Side-chain swaps in a minibinder against a viral endonuclease

The starting design was a 94-residue minibinder that laid two helices against an endonuclease from Prokaryotic dsDNA virus sp. All structures and binding outcomes here were computed, and none came from an experiment.

Target sequence: MGKKSRDKGATFERWLVNEMKDNLGENLLEQPSRNLSQYQQKGQSDIIIPGFAFEAKAYAKGYTHKKDWWVQACEQAGDLEPVLVYKYDYQEPRAVISLSLVSSEYQGTGMTCAISLPTLWYIVREKLAERG

Starting design: MKTIKLVDSKKIFAEVGPEGVIVKLKGIKDTPRVRALAYYLQDLVEIYGNIAEQLEEAEEEGKPKFKKRIKMLKKFLKRLREIMKETEKKIEAQ

The two are predicted to dock like this:
Amino acid sequence: MGKKSRDKGATFERWLVNEMKDNLGENLLEQPSRNLSQYQQKGQSDIIIPGFAFEAKAYAKGYTHKKDWWVQACEQAGDLEPVLVYKYDYQEPRAVISLSLVSSEYQGTGMTCAISLPTLWYIVREKLAERG
Amino acid sequence: MKTIKLVDSKKIFAEVGPEGVIVKLKGIKDTPRVRALAYYLQDLVEIYGNIAEQLEEAEEEGKPKFKKRIKMLKKFLKRLREIMKETEKKIEAQ
Repeated sequence: MGKKSRDKGATFERWLVNEMKDNLGENLLEQPSRNLSQYQQKGQSDIIIPGFAFEAKAYAKGYTHKKDWWVQACEQAGDLEPVLVYKYDYQEPRAVISLSLVSSEYQGTGMTCAISLPTLWYIVREKLAERG
Repeated sequence: MKTIKLVDSKKIFAEVGPEGVIVKLKGIKDTPRVRALAYYLQDLVEIYGNIAEQLEEAEEEGKPKFKKRIKMLKKFLKRLREIMKETEKKIEAQ
């Protein structure tokens, strides 16, 4: 579980960053603004764009995301919108977002949805366009 | 749950049921923009199905404490249909 599991996670994070560059543009990606020791109690994502913070999880076996992964993504996002991206071997990656990104009528419900990455990029692009 | 037909136009068909989601496009060019909108529509249909199942479960319980949740879920399904209609129009405008 140790070294192979950490290598799988790091590889997936690099893959996700490259996907974000390809789908959203390189100039939107921000350098991590915190080191891990400084934010251990607060949590903070290392993958940030304007308005969004991404958390990535990669494991060999499973089907659905874990609830504590979403909780972690929310905690690490702070004031930013959390996005959890997860992948199991032999499956397409998927994302978890708040339903409020689909419609503001879902604000405050705590409801989430799992979506495909093409849908994630569509939603994020639409939200970024609204910002400016 | 029973099968729910969500979009049925000349060019776009979408439904959700026990065997999953079906989205079909006919006579529409296969471009990156259309693919993005089709993925979005497919995911909206899946979300609709998940919420419809939650509504069915809450209605079968029939308890007074679920009345607010049932009303909320119905409102969400109505909003999803509106968003699907907007997405359908975007696809057809391509």

The binder's first helix ran along target Ile115, Ser116, Pro118, Thr119, Tyr122 and Ile123, and also reached Arg94, Leu99, Met111 and Cys113. Its second helix lay mainly over the target stretch from Val102 to Met111. This design was the first incumbent, the best so far against which a trial was judged, and swaps were kept only where stated.

Trial 1 made K75H at a second-helix lysine with no lasting target contact. Predicted affinity was essentially unchanged. The histidine met target Glu105 and hydrogen-bonded to it, so an added contact need not bring a gain.

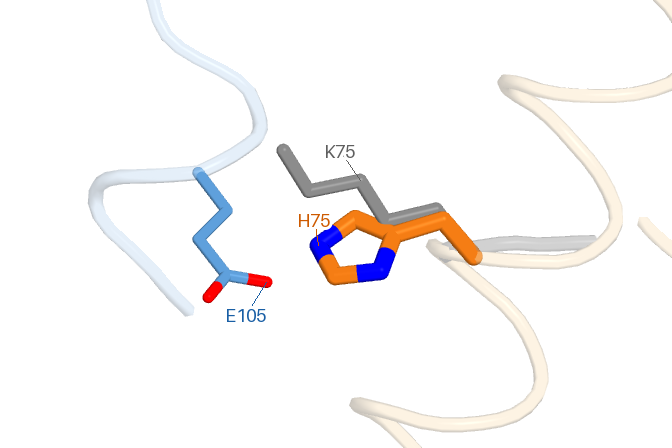
K75H beside target Glu105, with the old side chain gray, the new one orange and the target blue. Dashes in these pictures mark polar contacts in a single prediction; the text follows the consensus of the predictions, so the two can differ.

Trial 2 combined F76R, R79Y and K90W on the second helix. Binder Phe76 had rested on target Tyr106, Thr109 and Met111, binder Arg79 had engaged target Ser103 and Glu105, and binder Lys90 had hydrogen-bonded to target Tyr122. The variant ranked far worse and could not be placed reliably. A charge in a largely nonpolar patch may have hurt, but the swaps were not separated here.

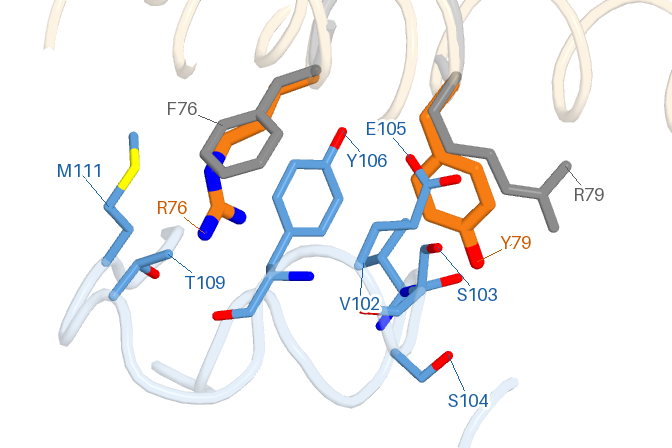
F76R and R79Y laid onto the earlier pose, near target Ser103, Glu105, Tyr106 and Met111.

Trial 3, R79Q, changed only the arginine that hydrogen-bonded to target Ser103 and lay against Glu105. Predicted affinity fell sharply. Glutamine kept the hydrogen bond but left Glu105, which paired with binder Lys75, and the first helix lost contacts with target Leu99, Met111 and Thr119. Arginine's reach and charge probably helped seat the binder.

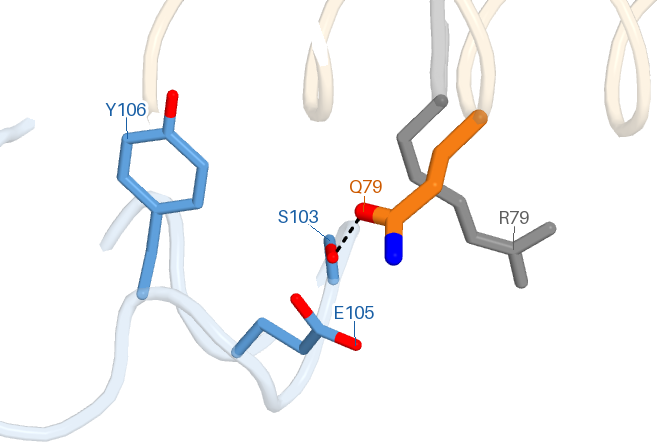
R79Q with target Ser103, Glu105 and Tyr106.

Trial 4 made F76L, replacing the ring that lay on target Tyr106, Thr109 and Met111. The modelled interface improved, and this variant became the incumbent. Leucine retained Tyr106 and Met111, including a backbone hydrogen bond to the tyrosine, while binder Met72 took over Thr109. A less bulky nonpolar side chain may have let the helix settle more comfortably.

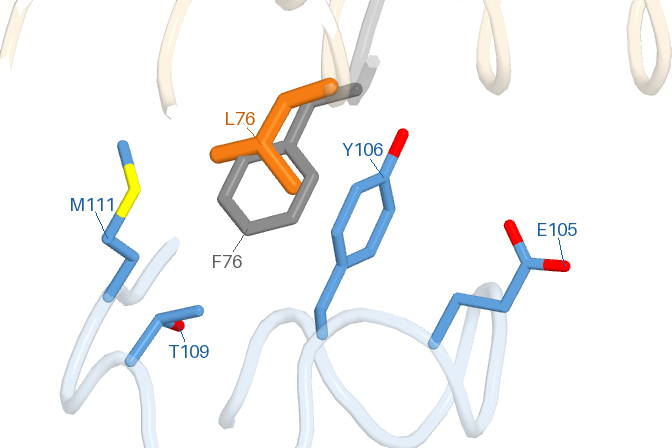
F76L with target Glu105, Tyr106, Thr109 and Met111.

Trial 5 brought together Y40F, M72Q and R81K. Binder Tyr40, on the first helix, had touched target Thr119, Tyr122 and Ile123; on the second, Met72 had touched target Thr109 and Arg81 had no steady partner. The predicted effect was strongly negative. Phenylalanine preserved the tyrosine's contacts, glutamine only grazed Thr109, and lysine stayed unengaged. Losing the hydroxyl or the methionine's packing could have been responsible.

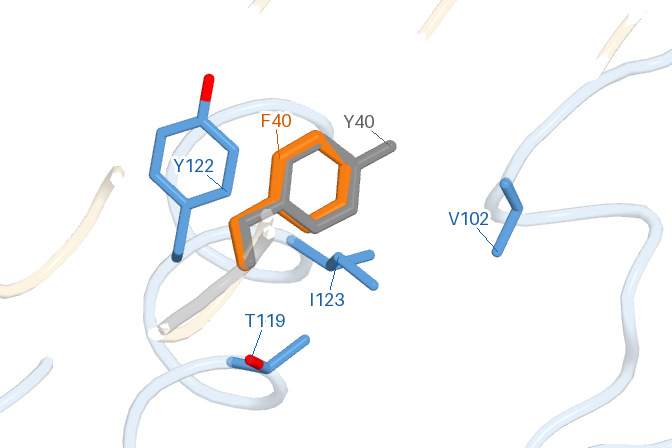
Y40F with target Val102, Thr119, Tyr122 and Ile123.

Trial 6, M84I, altered a second-helix methionine without a regular target partner. The ranking hardly moved. Isoleucine also stayed off the target, and binder Leu80 lost its packing against target Tyr106 at no evident cost.

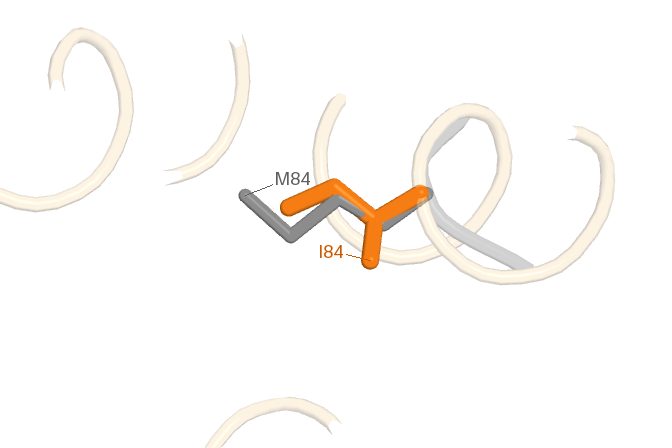
M84I, with no target residue close enough to draw.

Trial 7 tested K90W alone, where the incumbent's lysine only brushed target Tyr122 and Glu126. The modelled interface deteriorated badly. Tryptophan scarcely reached Tyr122, while binder Leu37, Leu80 and Ile83 lost their packing with target Tyr122, Tyr106 and Val102, respectively. The large ring probably disturbed the seating of both helices.

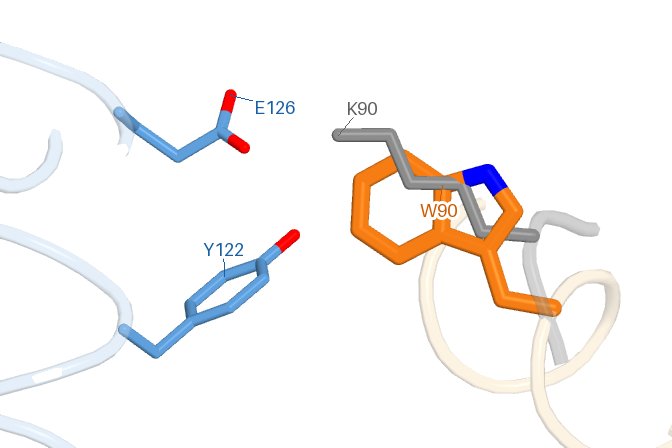
K90W with target Tyr122 and Glu126.

In trial 8, L73M replaced a second-helix leucine in glancing contact with target Met111. Predicted affinity fell. Methionine found no steady partner, and packing was lost between binder Ile47 and target Leu99 and between binder Leu80 and target Tyr106. The leucine may have braced the residues that did the touching.

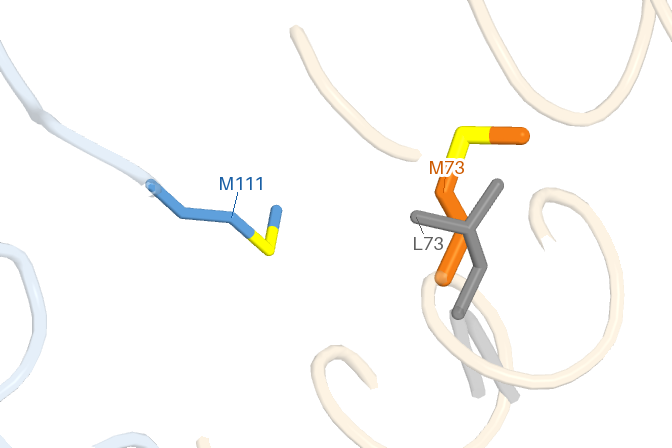
L73M with target Met111.

Trial 9 made R33I on the first helix, where arginine had skimmed target Tyr122 and Glu126. This ranked worse. Isoleucine held no contact, and although the second helix gained some contacts, binder Ile47, Ile51 and Leu80 lost others. A loose attraction between the arginine and acidic Glu126 may have helped align the binder.

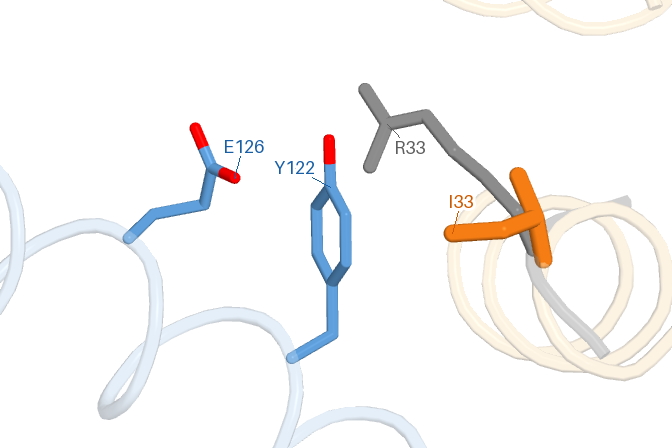
R33I with target Tyr122 and Glu126.

Trial 10, E46D, shortened the first-helix glutamate that formed a salt bridge with target Arg94. The predicted effect was neutral. Aspartate made only faint contact with target Arg94 and Ala114, suggesting that the full bridge was worth little, as is common when water competes for the charges.

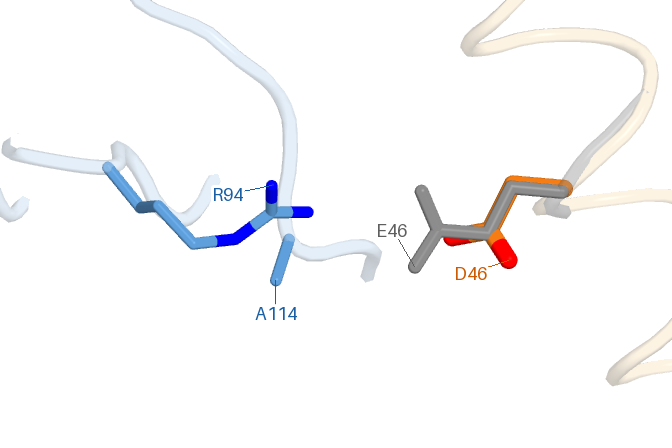
E46D with target Arg94 and Ala114.

Trial 11 combined I47V, L76I and R79Y. Binder Ile47 had sat against target Leu99 and Cys113, and binder Leu76 against target Tyr106 and Met111. The incumbent's Arg79 had contacted target Ser103 and Tyr106 and formed a salt bridge with Glu105. Predicted affinity fell steeply, and no dependable binding arrangement emerged. Given trial 3, losing the arginine was a plausible cause, though not an isolated one.

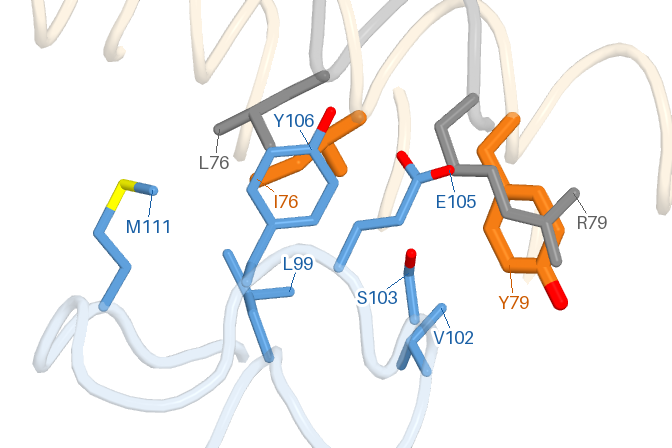
L76I and R79Y near target Leu99, Ser103, Glu105, Tyr106 and Met111.

Trial 12, L37F, enlarged a first-helix leucine lying against target Tyr122. The modelled interface deteriorated. Phenylalanine still met Tyr122, but binder Ile83 came away from target Val102, perhaps because the added bulk nudged the neighbouring helix.

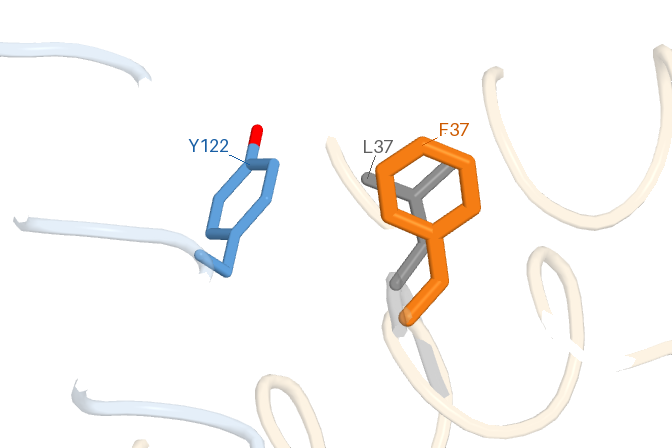
L37F with target Tyr122.

Trial 13 reversed a charge with K63D, at a binder loop residue that had no stable target contact. The variant ranked level with the incumbent. Aspartate was equally unengaged, which probably explains the tolerance.

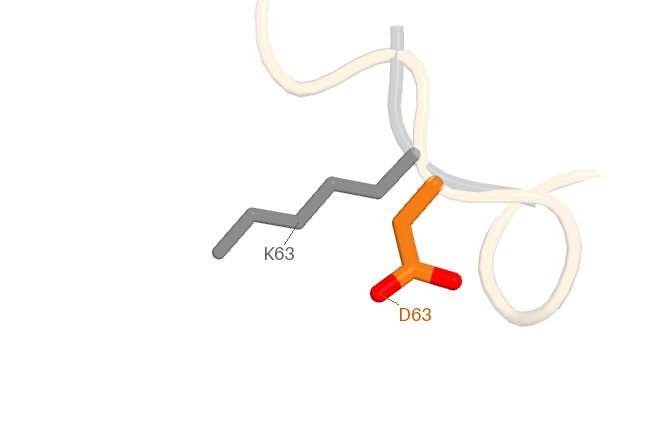
K63D, with no target residue near enough to show.

Trial 14 made D43G on the first helix. The aspartate had nestled against target Ile115 and Thr119, hydrogen-bonding to Thr119 and to both the side chain and backbone of Ser116. The predicted effect was large and negative. Glycine hardly reached Thr119, and the binder adopted a different pose. The carboxylate's hydrogen bonds had probably anchored it, and glycine may also have loosened the helix.

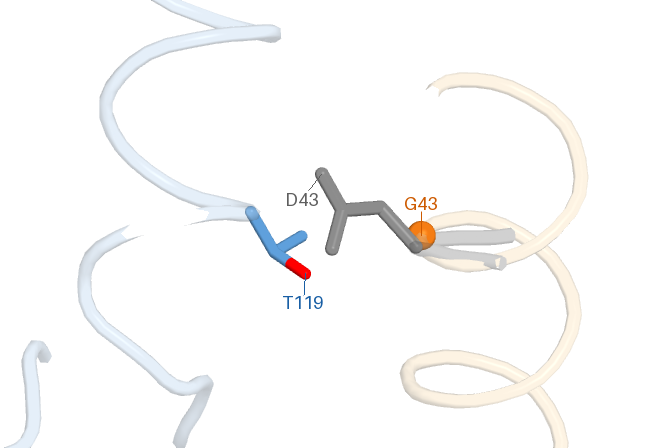
D43G near target Thr119, with the old binder laid onto the new pose.

Trial 15 joined Y39S, D43S and E46M. Binder Tyr39 had covered target Pro118, binder Asp43 had bonded to target Ser116 and Thr119, and binder Glu46 had paired with target Arg94. The design ranked far worse, with its position on the target uncertain. Loss of the aspartate was the leading suspect, although the other swaps may have contributed.

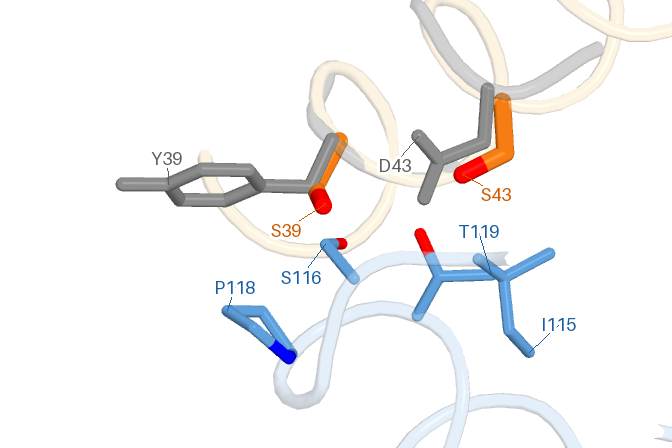
D43S and Y39S laid onto the earlier pose, near target Ile115, Ser116, Pro118 and Thr119.

Trial 16 combined R33V, D43S and L73V. Besides the aspartate bonded to target Ser116 and Thr119, it replaced the arginine just reaching target Tyr122 and Glu126 and the leucine just reaching target Met111. Predicted affinity fell a long way. In a changed pose, serine touched Thr119 without the hydrogen bonds, binder Val33 had no partner, and binder Val73 grazed Met111. Serine was probably too short, and lacked the charge, to replace aspartate, but the other two positions had also proved sensitive.

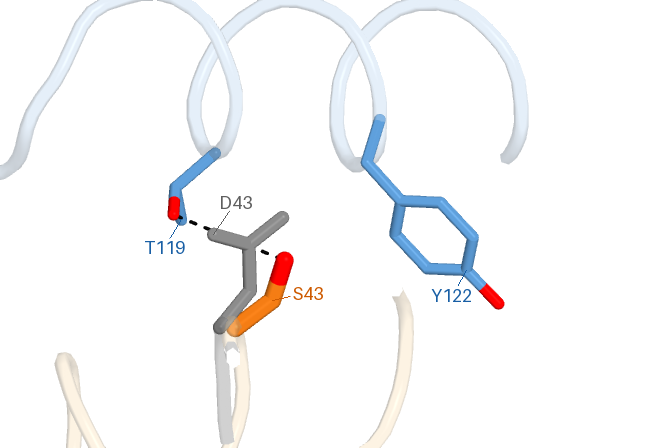
D43S near target Thr119 and Tyr122, with the old binder laid onto the new pose.

Trial 17, Y39W, replaced the tyrosine that covered target Pro118 and made a backbone hydrogen bond to Thr119. Predicted affinity held about steady. Tryptophan kept both interactions and also reached target Ser116, so either ring appeared to suit the proline.

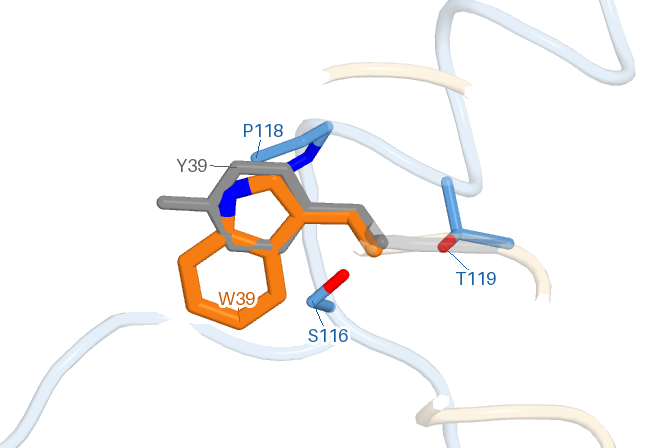
Y39W with target Ser116, Pro118 and Thr119.

Trial 18 made I47T, A58L and L76A. On the first helix, Ile47 had touched target Leu99 and Cys113 and Ala58 had no steady partner; on the second, Leu76 had touched target Tyr106 and Met111. Predicted affinity rose, giving a new incumbent. Threonine and alanine kept their predecessors' contacts, and binder Leu58 stayed off the target. Binder Met72 gained packing with target Met111 and binder Arg79 with target Ser103, while binder Leu80 lost its packing with Tyr106. Further shrinking position 76 may have allowed a closer fit, but no single swap could be credited.

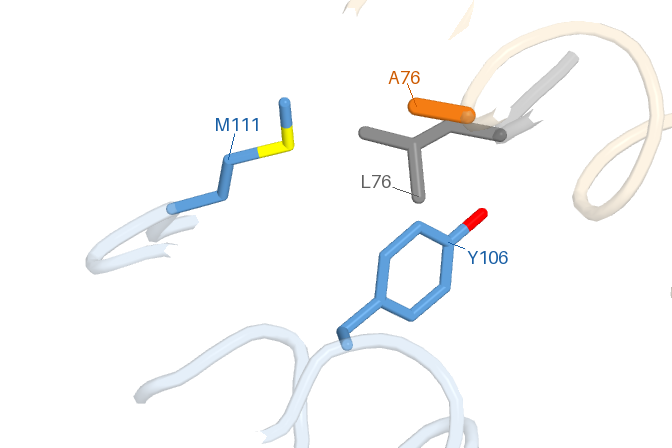
L76A with target Tyr106 and Met111.

That variant was the best overall. It differed from the start by I47T, A58L and F76A, ranked far better than the start, and had a confidently predicted interface.

Final design: MKTIKLVDSKKIFAEVGPEGVIVKLKGIKDTPRVRALAYYLQDLVETYGNIAEQLEELEEEGKPKFKKRIKMLKKALKRLREIMKETEKKIEAQ

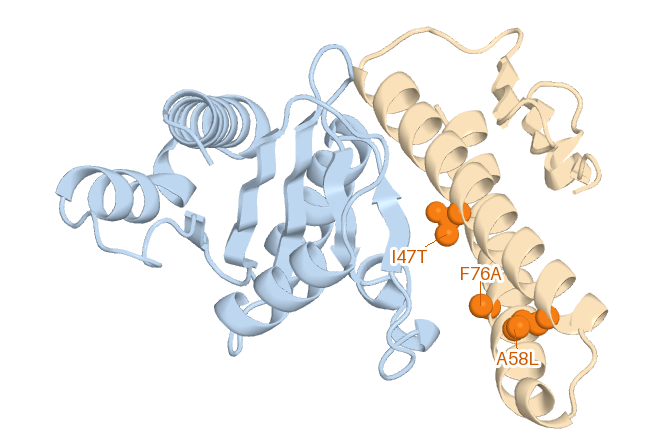
The whole final complex, with the target pale blue, the binder pale orange and side chains that differ from the start as orange spheres.

For this target, the predictions favored a binder with two polar anchors: Asp43, hydrogen-bonded to target Ser116 and Thr119, and Arg79, spanning target Ser103, Glu105 and Tyr106. Around them, the best models had an aromatic ring at binder position 39 over target Pro118, binder Tyr40 and Leu37 against target Tyr122, and binder Ile83 on target Val102. Isoleucine or threonine served at binder position 47, facing target Leu99 and Cys113. Near target Tyr106 and Met111, the preferred designs had leucine or alanine at binder position 76, with Met72 alongside.

The predictions argued against replacing either anchor or putting bulky rings at binder positions 37 and 90. They also favored keeping binder Arg33 and Leu73 despite their slight contacts, whereas the single swaps at binder positions 46, 63, 75 and 84 made little difference.